# Nanobody substitutions against a bacterial flavin reductase family protein

The target is a bacterial flavin reductase family protein: MKDKDMTGDHHFDQAQLREAFGLFPSGVAAIAAQHDHAPHVIVASSFSVGVSLQPPLAAFFVQKHSSTWRFLQHAERLGVSILSYEHAQICRQLAGQDKNQRFEGVDYHVTATGAIQLAKAPIWFECSIYDVHPAGDHLSVQLLIQKLNIQKDTTPLVYHQSRFFPLDATTTALSA

The starting nanobody, numbered sequentially like the target, is: EVQLVESGGGLVQAGGSLRLSCVASGIDLELYTVAWYRQPPGNERDWVATIHKEETKYADSVKGRFTVSRDNAKNTLYLQMNSLEPEDTATYYCWDEVYEIWGQGTLVTVSS

Predicted structure:
Amino acid sequence: MKDKDMTGDHHFDQAQLREAFGLFPSGVAAIAAQHDHAPHVIVASSFSVGVSLQPPLAAFFVQKHSSTWRFLQHAERLGVSILSYEHAQICRQLAGQDKNQRFEGVDYHVTATGAIQLAKAPIWFECSIYDVHPAGDHLSVQLLIQKLNIQKDTTPLVYHQSRFFPLDATTTALSA
Amino acid sequence: EVQLVESGGGLVQAGGSLRLSCVASGIDLELYTVAWYRQPPGNERDWVATIHKEETKYADSVKGRFTVSRDNAKNTLYLQMNSLEPEDTATYYCWDEVYEIWGQGTLVTVSS
């Protein structure tokens, strides 16, 4: 189905596009590693699991001019922490403009390969970069999962309409 | 800033060989698709060869004569040109798919 409100010439108001994209609920990932003795992080709502099972791939999208990606692209391993609701408050800090303040007071550790794991993340992947391609003004980054860790009994963080929500466990789930 | 700088061009006789270099800064060539193009005098720019990770592809006109390769430690792309013909005369450019950046070019002249 084609949207009848669009001109079909690829010119949309960016505010309208961001509003539409924000209506799609997502998880949140912190993609992080240490480079030259300093931690670096990208917070992404564009992170996707299940891109491939063999090889085991996940993916995310980052702006081409991201200064943080300039450091992360060189990392031997990237740590991907899937965020819980308890991380909601630090999520804004990690995405903040002041890079020197991003990890202040944040509970994390660095693996032997330099990947960063946030404490109490429900899911953590240790990844290497599998492939990178242009995607308009972004890069499509595929990540090869090398190791994983699962921590049960956490409430996932949901990002929707520029706000953070817990996944409500008291609501009756329907079988898929 | 992403930059690509070609070198290694010059005058060579038909049947000869030449190796071009493209040094990159601001990106890791290992992660991205990079390519060689050439522009013969008075003509449009033509694709020559592409490398992405370990996969290489070549235009039909250069298959078997040209080899693209990469030295990740030097962040440098190479084009080895063998069995050169006068029609290979062109300015050769390297090109980066991600940022769509061209180098300045290096002139190759093949004399008969």

Every structure and binding effect here is a model prediction, and experiments might show something different.

Round 1. H52R/Y99L scores below the starting design. Originally, H52 in CDR2 hydrogen-bonds to target D131, while Y99 in CDR3 lies against target K64 and bonds to its backbone. Arginine could suit an aspartate but is much longer than histidine, and leucine has no hydroxyl to offer. The variant has no reliable pose, so its contacts are unknown.

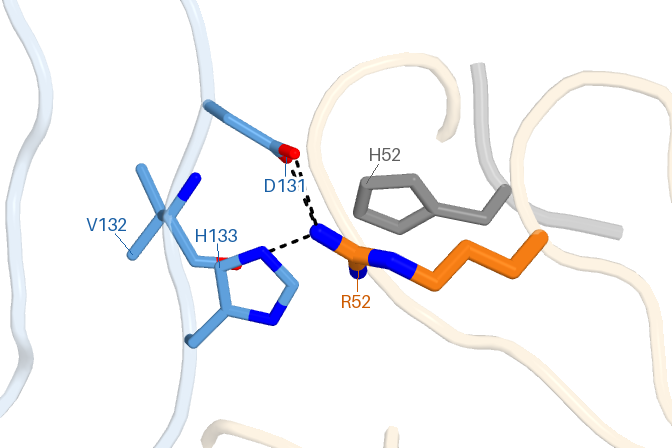
H52R near target D131, V132 and H133, with the old side chain gray, the new one orange and target residues blue. Throughout, dashed lines are the polar contacts of just the one model drawn; only those that persist from model to model count as bonds in the text.

Round 2. L31M/V98D lowers predicted affinity. L31 in CDR1 rests on target Q73 and I129, and V98 in CDR3 touches target L139 while its backbone bonds to target K64. Putting a charge beside L139 could be costly, but the docking is uncertain and the flexible methionine may also contribute.

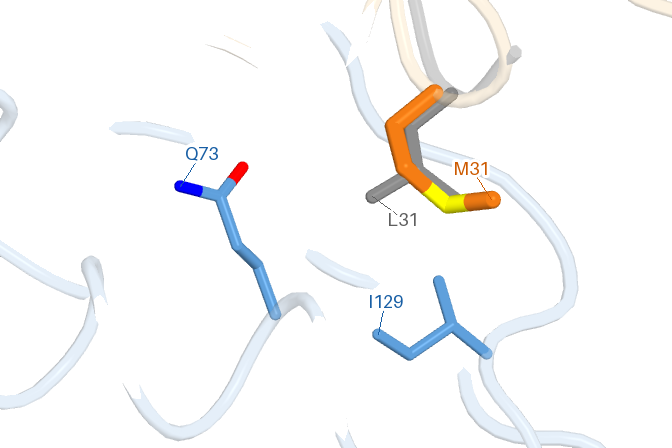
L31M, laid onto the earlier pose, near target Q73 and I129.

Round 3. G26L/Y99W also scores lower. G26 in CDR1 only grazes target Q73, and leucine would restrict its backbone. Tryptophan replaces the tyrosine at target K64 with a larger ring and no hydroxyl. With no dependable pose, we cannot tell which matters.

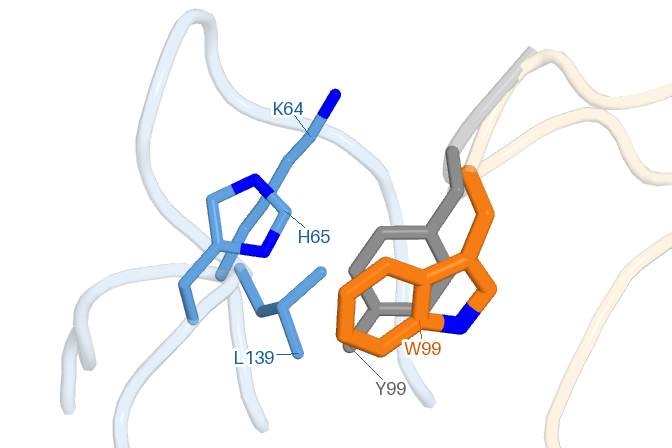
Y99W near target K64, H65 and L139.

Round 4. With K53L/E97V, predicted affinity is lower. K53 in CDR2 hydrogen-bonds to the backbone of target Y130, which a leucine side chain cannot do. E97 in CDR3 lies against target P134, and valine has less reach. Either could hurt, but the variant cannot be placed with confidence.

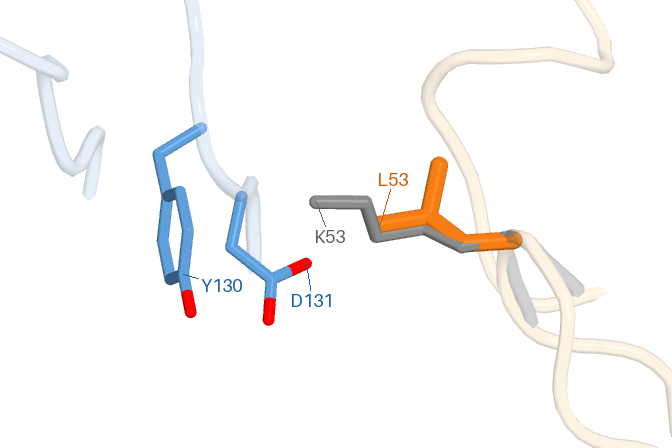
K53L, laid onto the earlier pose, near target Y130 and D131.

Round 5. Y32M/V98L scores below the start. Y32 in CDR1 hydrogen-bonds to target W69 and Q73 and covers V132. Methionine gives up both ring and hydroxyl, while leucine adds bulk near target L139. These are plausible costs, though the pose is too uncertain to confirm them.

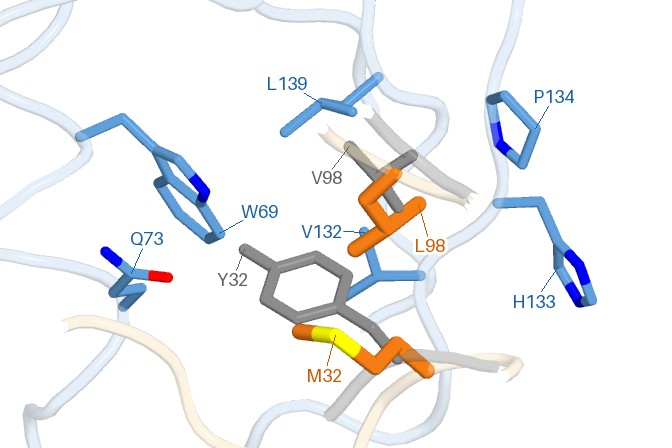
Y32M/V98L near target W69, Q73, V132 and L139.

Round 6. H52Y/Y99R gives lower predicted affinity and no settled pose. Tyrosine is larger than the histidine that bonds to target D131. Arginine brings a positive charge to where Y99 meets target K64, so repulsion is one possible explanation.

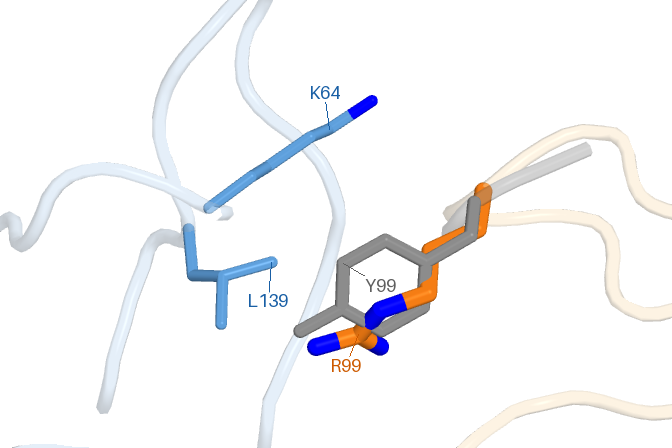
Y99R, laid onto the earlier pose, near target K64 and L139.

Round 7. L31I/Y99D scores lower too. Isoleucine branches closer to the backbone than the leucine resting on target Q73 and I129. Aspartate complements the charge of target K64 but loses the broad ring that lay against it. The new contacts cannot be trusted.

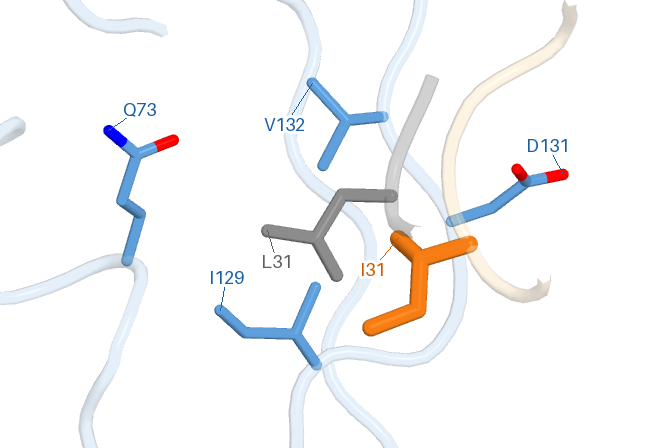
L31I near target Q73, I129, D131 and V132.

Round 8. For D28E/Y32W, predicted affinity is lower. D28 in CDR1 hydrogen-bonds to target H74, and Y32 to target W69 and Q73. Each replacement keeps the general chemistry but changes the reach, which may disturb those bonds. Again, no convincing pose emerges.

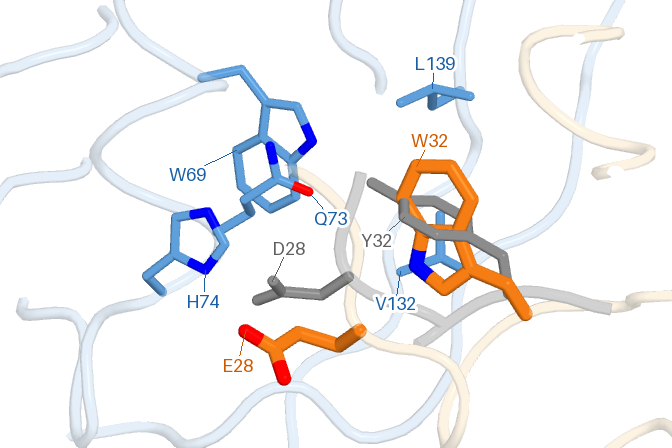
D28E/Y32W near target W69, Q73, H74 and V132.

Round 9. Y99F scores about level with the start, which remains the current lead. Phenylalanine loses the bond to the backbone of target K64, but stays against that residue and also touches target H65. The hydroxyl therefore looks dispensable when the ring is kept.

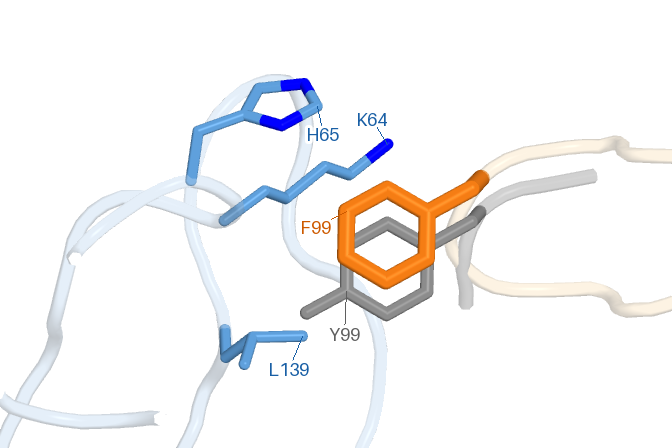
Y99F near target K64, H65 and L139.

Round 10. I27N/V98A scores far above the start and becomes the current lead. In CDR1, I27 has no steady contact, and N27 only brushes target Q73. A98 sits on target V132 and H133, giving up valine's contacts with K64 and L139. Around it, binder Y99 trades its original bond to target K64 for contact with L139, binder E100 forms a salt bridge with K64, and the backbone of binder D28 bonds to target Q73. The smaller alanine may let CDR3 settle differently, though neither substitution is tested alone.

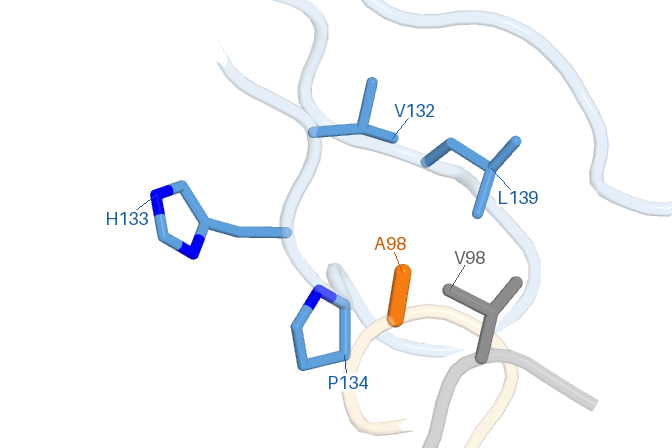
V98A near target V132, H133, P134 and L139.

Round 11. T33K raises predicted affinity and joins the current lead. Neither threonine nor lysine at this CDR1 position touches the target consistently, so the contacts do not explain the gain.

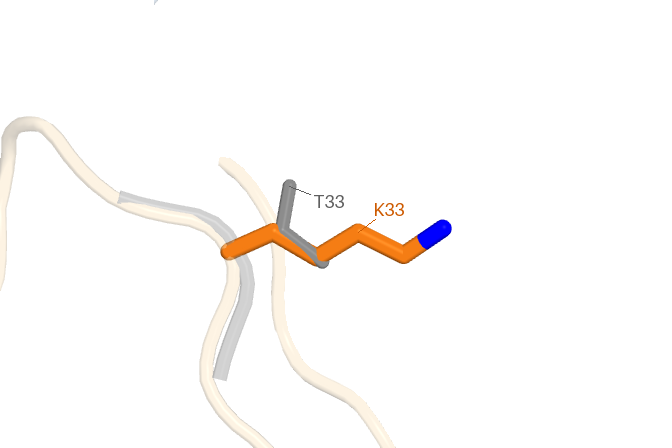
T33K, with no target residue close enough to be drawn.

Round 12. D28F/H52K scores far below the current lead. D28 contacts target Q73 and H74, and H52 bonds to target D131, but neither replacement holds a steady contact. The pose shifts, and binder A98 leaves target V132 and H133. Lysine's opposite charge is apparently not enough to hold D131 in this pairing.

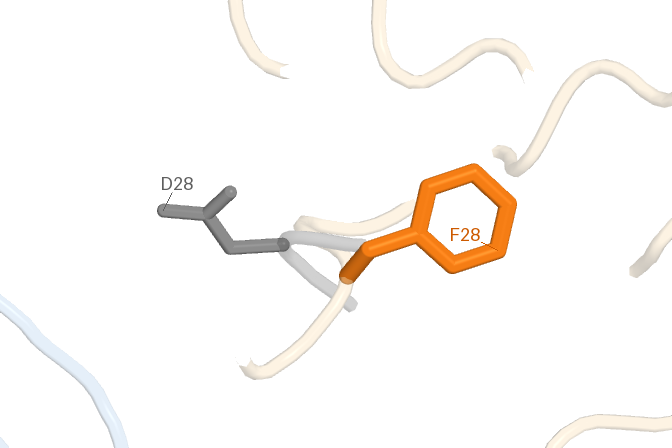
D28F, with the old binder laid onto the new pose and no target residue close enough to be drawn.

Round 13. With D28L/E97H, predicted affinity is higher, and both substitutions carry forward. L28 keeps the backbone bond to target Q73 and the contact with H74, and now also nestles against Q73. H97 lies on target P134, as glutamate did. Closer nonpolar contact at binder position 28 could explain the gain, but so could a ring against the proline or the removal of negative charge.

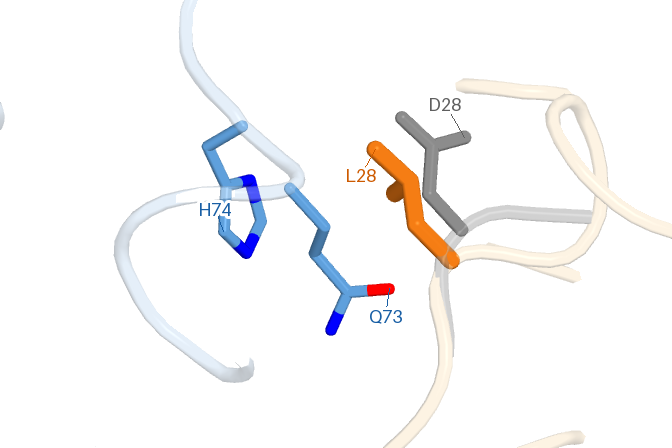
D28L near target Q73 and H74.

Round 14. G26S/H52Y makes predicted affinity far lower. In the current lead, the G26 backbone bonds to target Q73. S26 loses that bond, and binder L28 loses its hold on target Q73 and H74. Y52 still bonds to target D131 and also rests against it. The lost contacts thus point toward CDR1, which may need glycine's flexibility, although tyrosine could be acting indirectly.

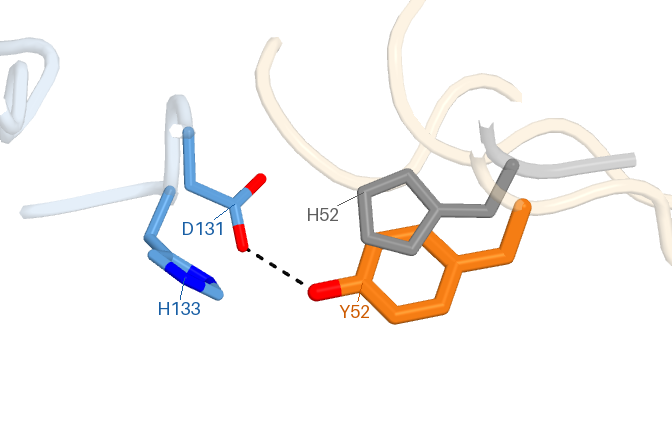
H52Y near target D131 and H133.

Round 15. L28Y/L31K scores far below the current lead. Y28 only skims target Q73 and H74, without leucine's backbone bond. K31 keeps the contact with target I129 and swaps packing on Q73 for bonds to the backbone of target Q73 and A75. Those bonds seem a poor exchange for the fit of the leucines.

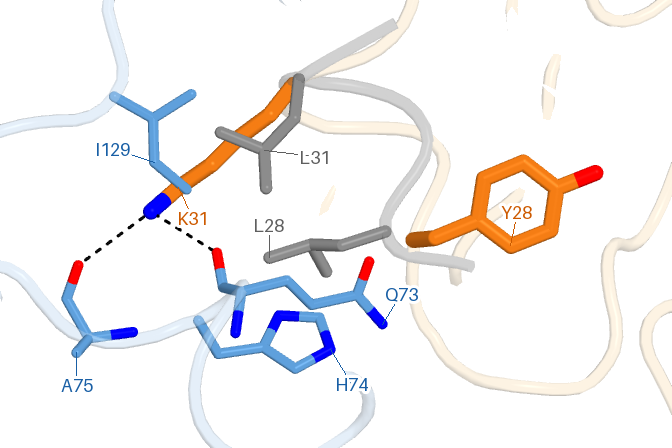
L28Y/L31K near target Q73, H74, A75 and I129.

Round 16. L31H scores lower. Histidine still touches target I129 and bonds to the backbone of Q73 instead of packing against it, while binder L28 loses its bond and contact with Q73. This single substitution suggests that L31 helps seat its neighbor, so a new hydrogen bond can cost more than it brings.

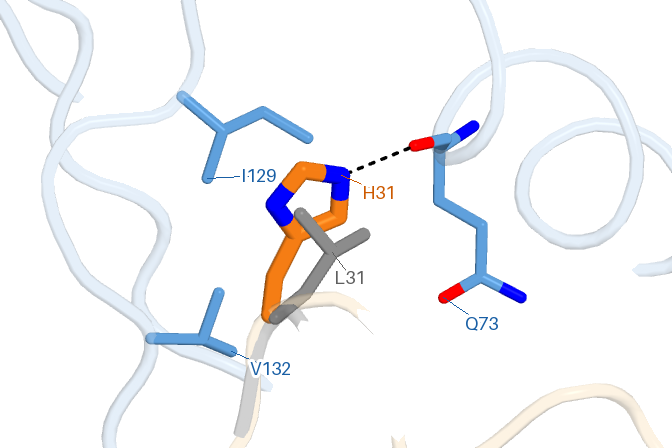
L31H near target Q73, I129 and V132.

Round 17. For Y32V/Y99M, predicted affinity is far lower. V32 loses tyrosine's bonds to target W69 and Q73 and hardly reaches V132. M99 still lies against target K64 and L139, but lacks the bond that the Y99 backbone makes to K64 in the current lead. More is lost at position 32, though both changes may contribute.

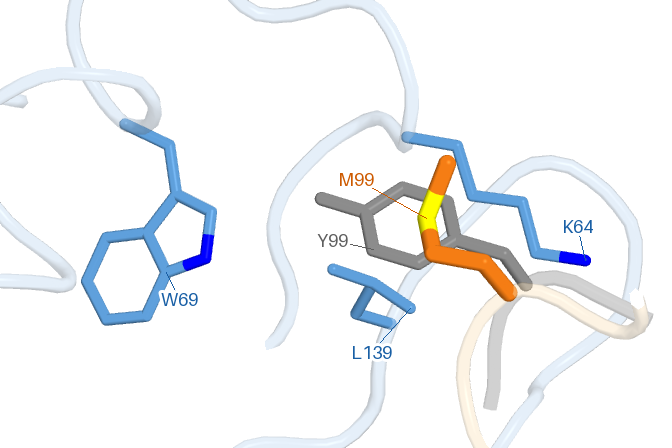
Y99M near target K64, W69 and L139.

The best design comes from round 13 and carries I27N/D28L/T33K/E97H/V98A. It scores far above the start and has a confidently predicted interface.

Its sequence is: EVQLVESGGGLVQAGGSLRLSCVASGNLLELYKVAWYRQPPGNERDWVATIHKEETKYADSVKGRFTVSRDNAKNTLYLQMNSLEPEDTATYYCWDHAYEIWGQGTLVTVSS

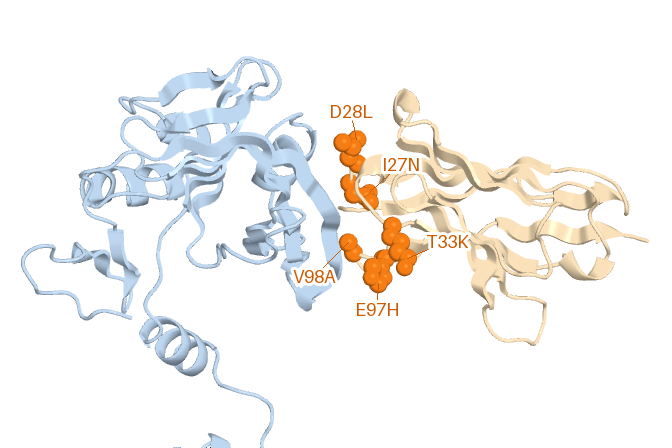
The final complex, with the target pale blue, the binder pale orange and side chains that differ from the start as orange spheres.

So what does this target want? Along the helical patch at target W69, Q73 and H74, and beside I129, the predictions favor a close-fitting CDR1: glycine at 26, leucines at 28 and 31, and a tyrosine at 32 that both packs and hydrogen-bonds. On the target strand, they favor binder H52 bonding to D131 and binder K53 bonding to the Y130 backbone. In CDR3, they favor histidine at 97 against target P134, a small alanine at 98 against V132 and H133, an aromatic ring at 99 beside K64, and E100 pairing with that lysine. Binder N27 and K33 are retained without a clear role in the contacts.

The predictions discourage large aromatics at binder position 28, polar residues at 31, replacing Y32, enlarging 98, and relying on opposite charge alone at 52 or 99. Most of these preferences come from paired substitutions, so they are less certain than the single-substitution results at 31, 33 and 99.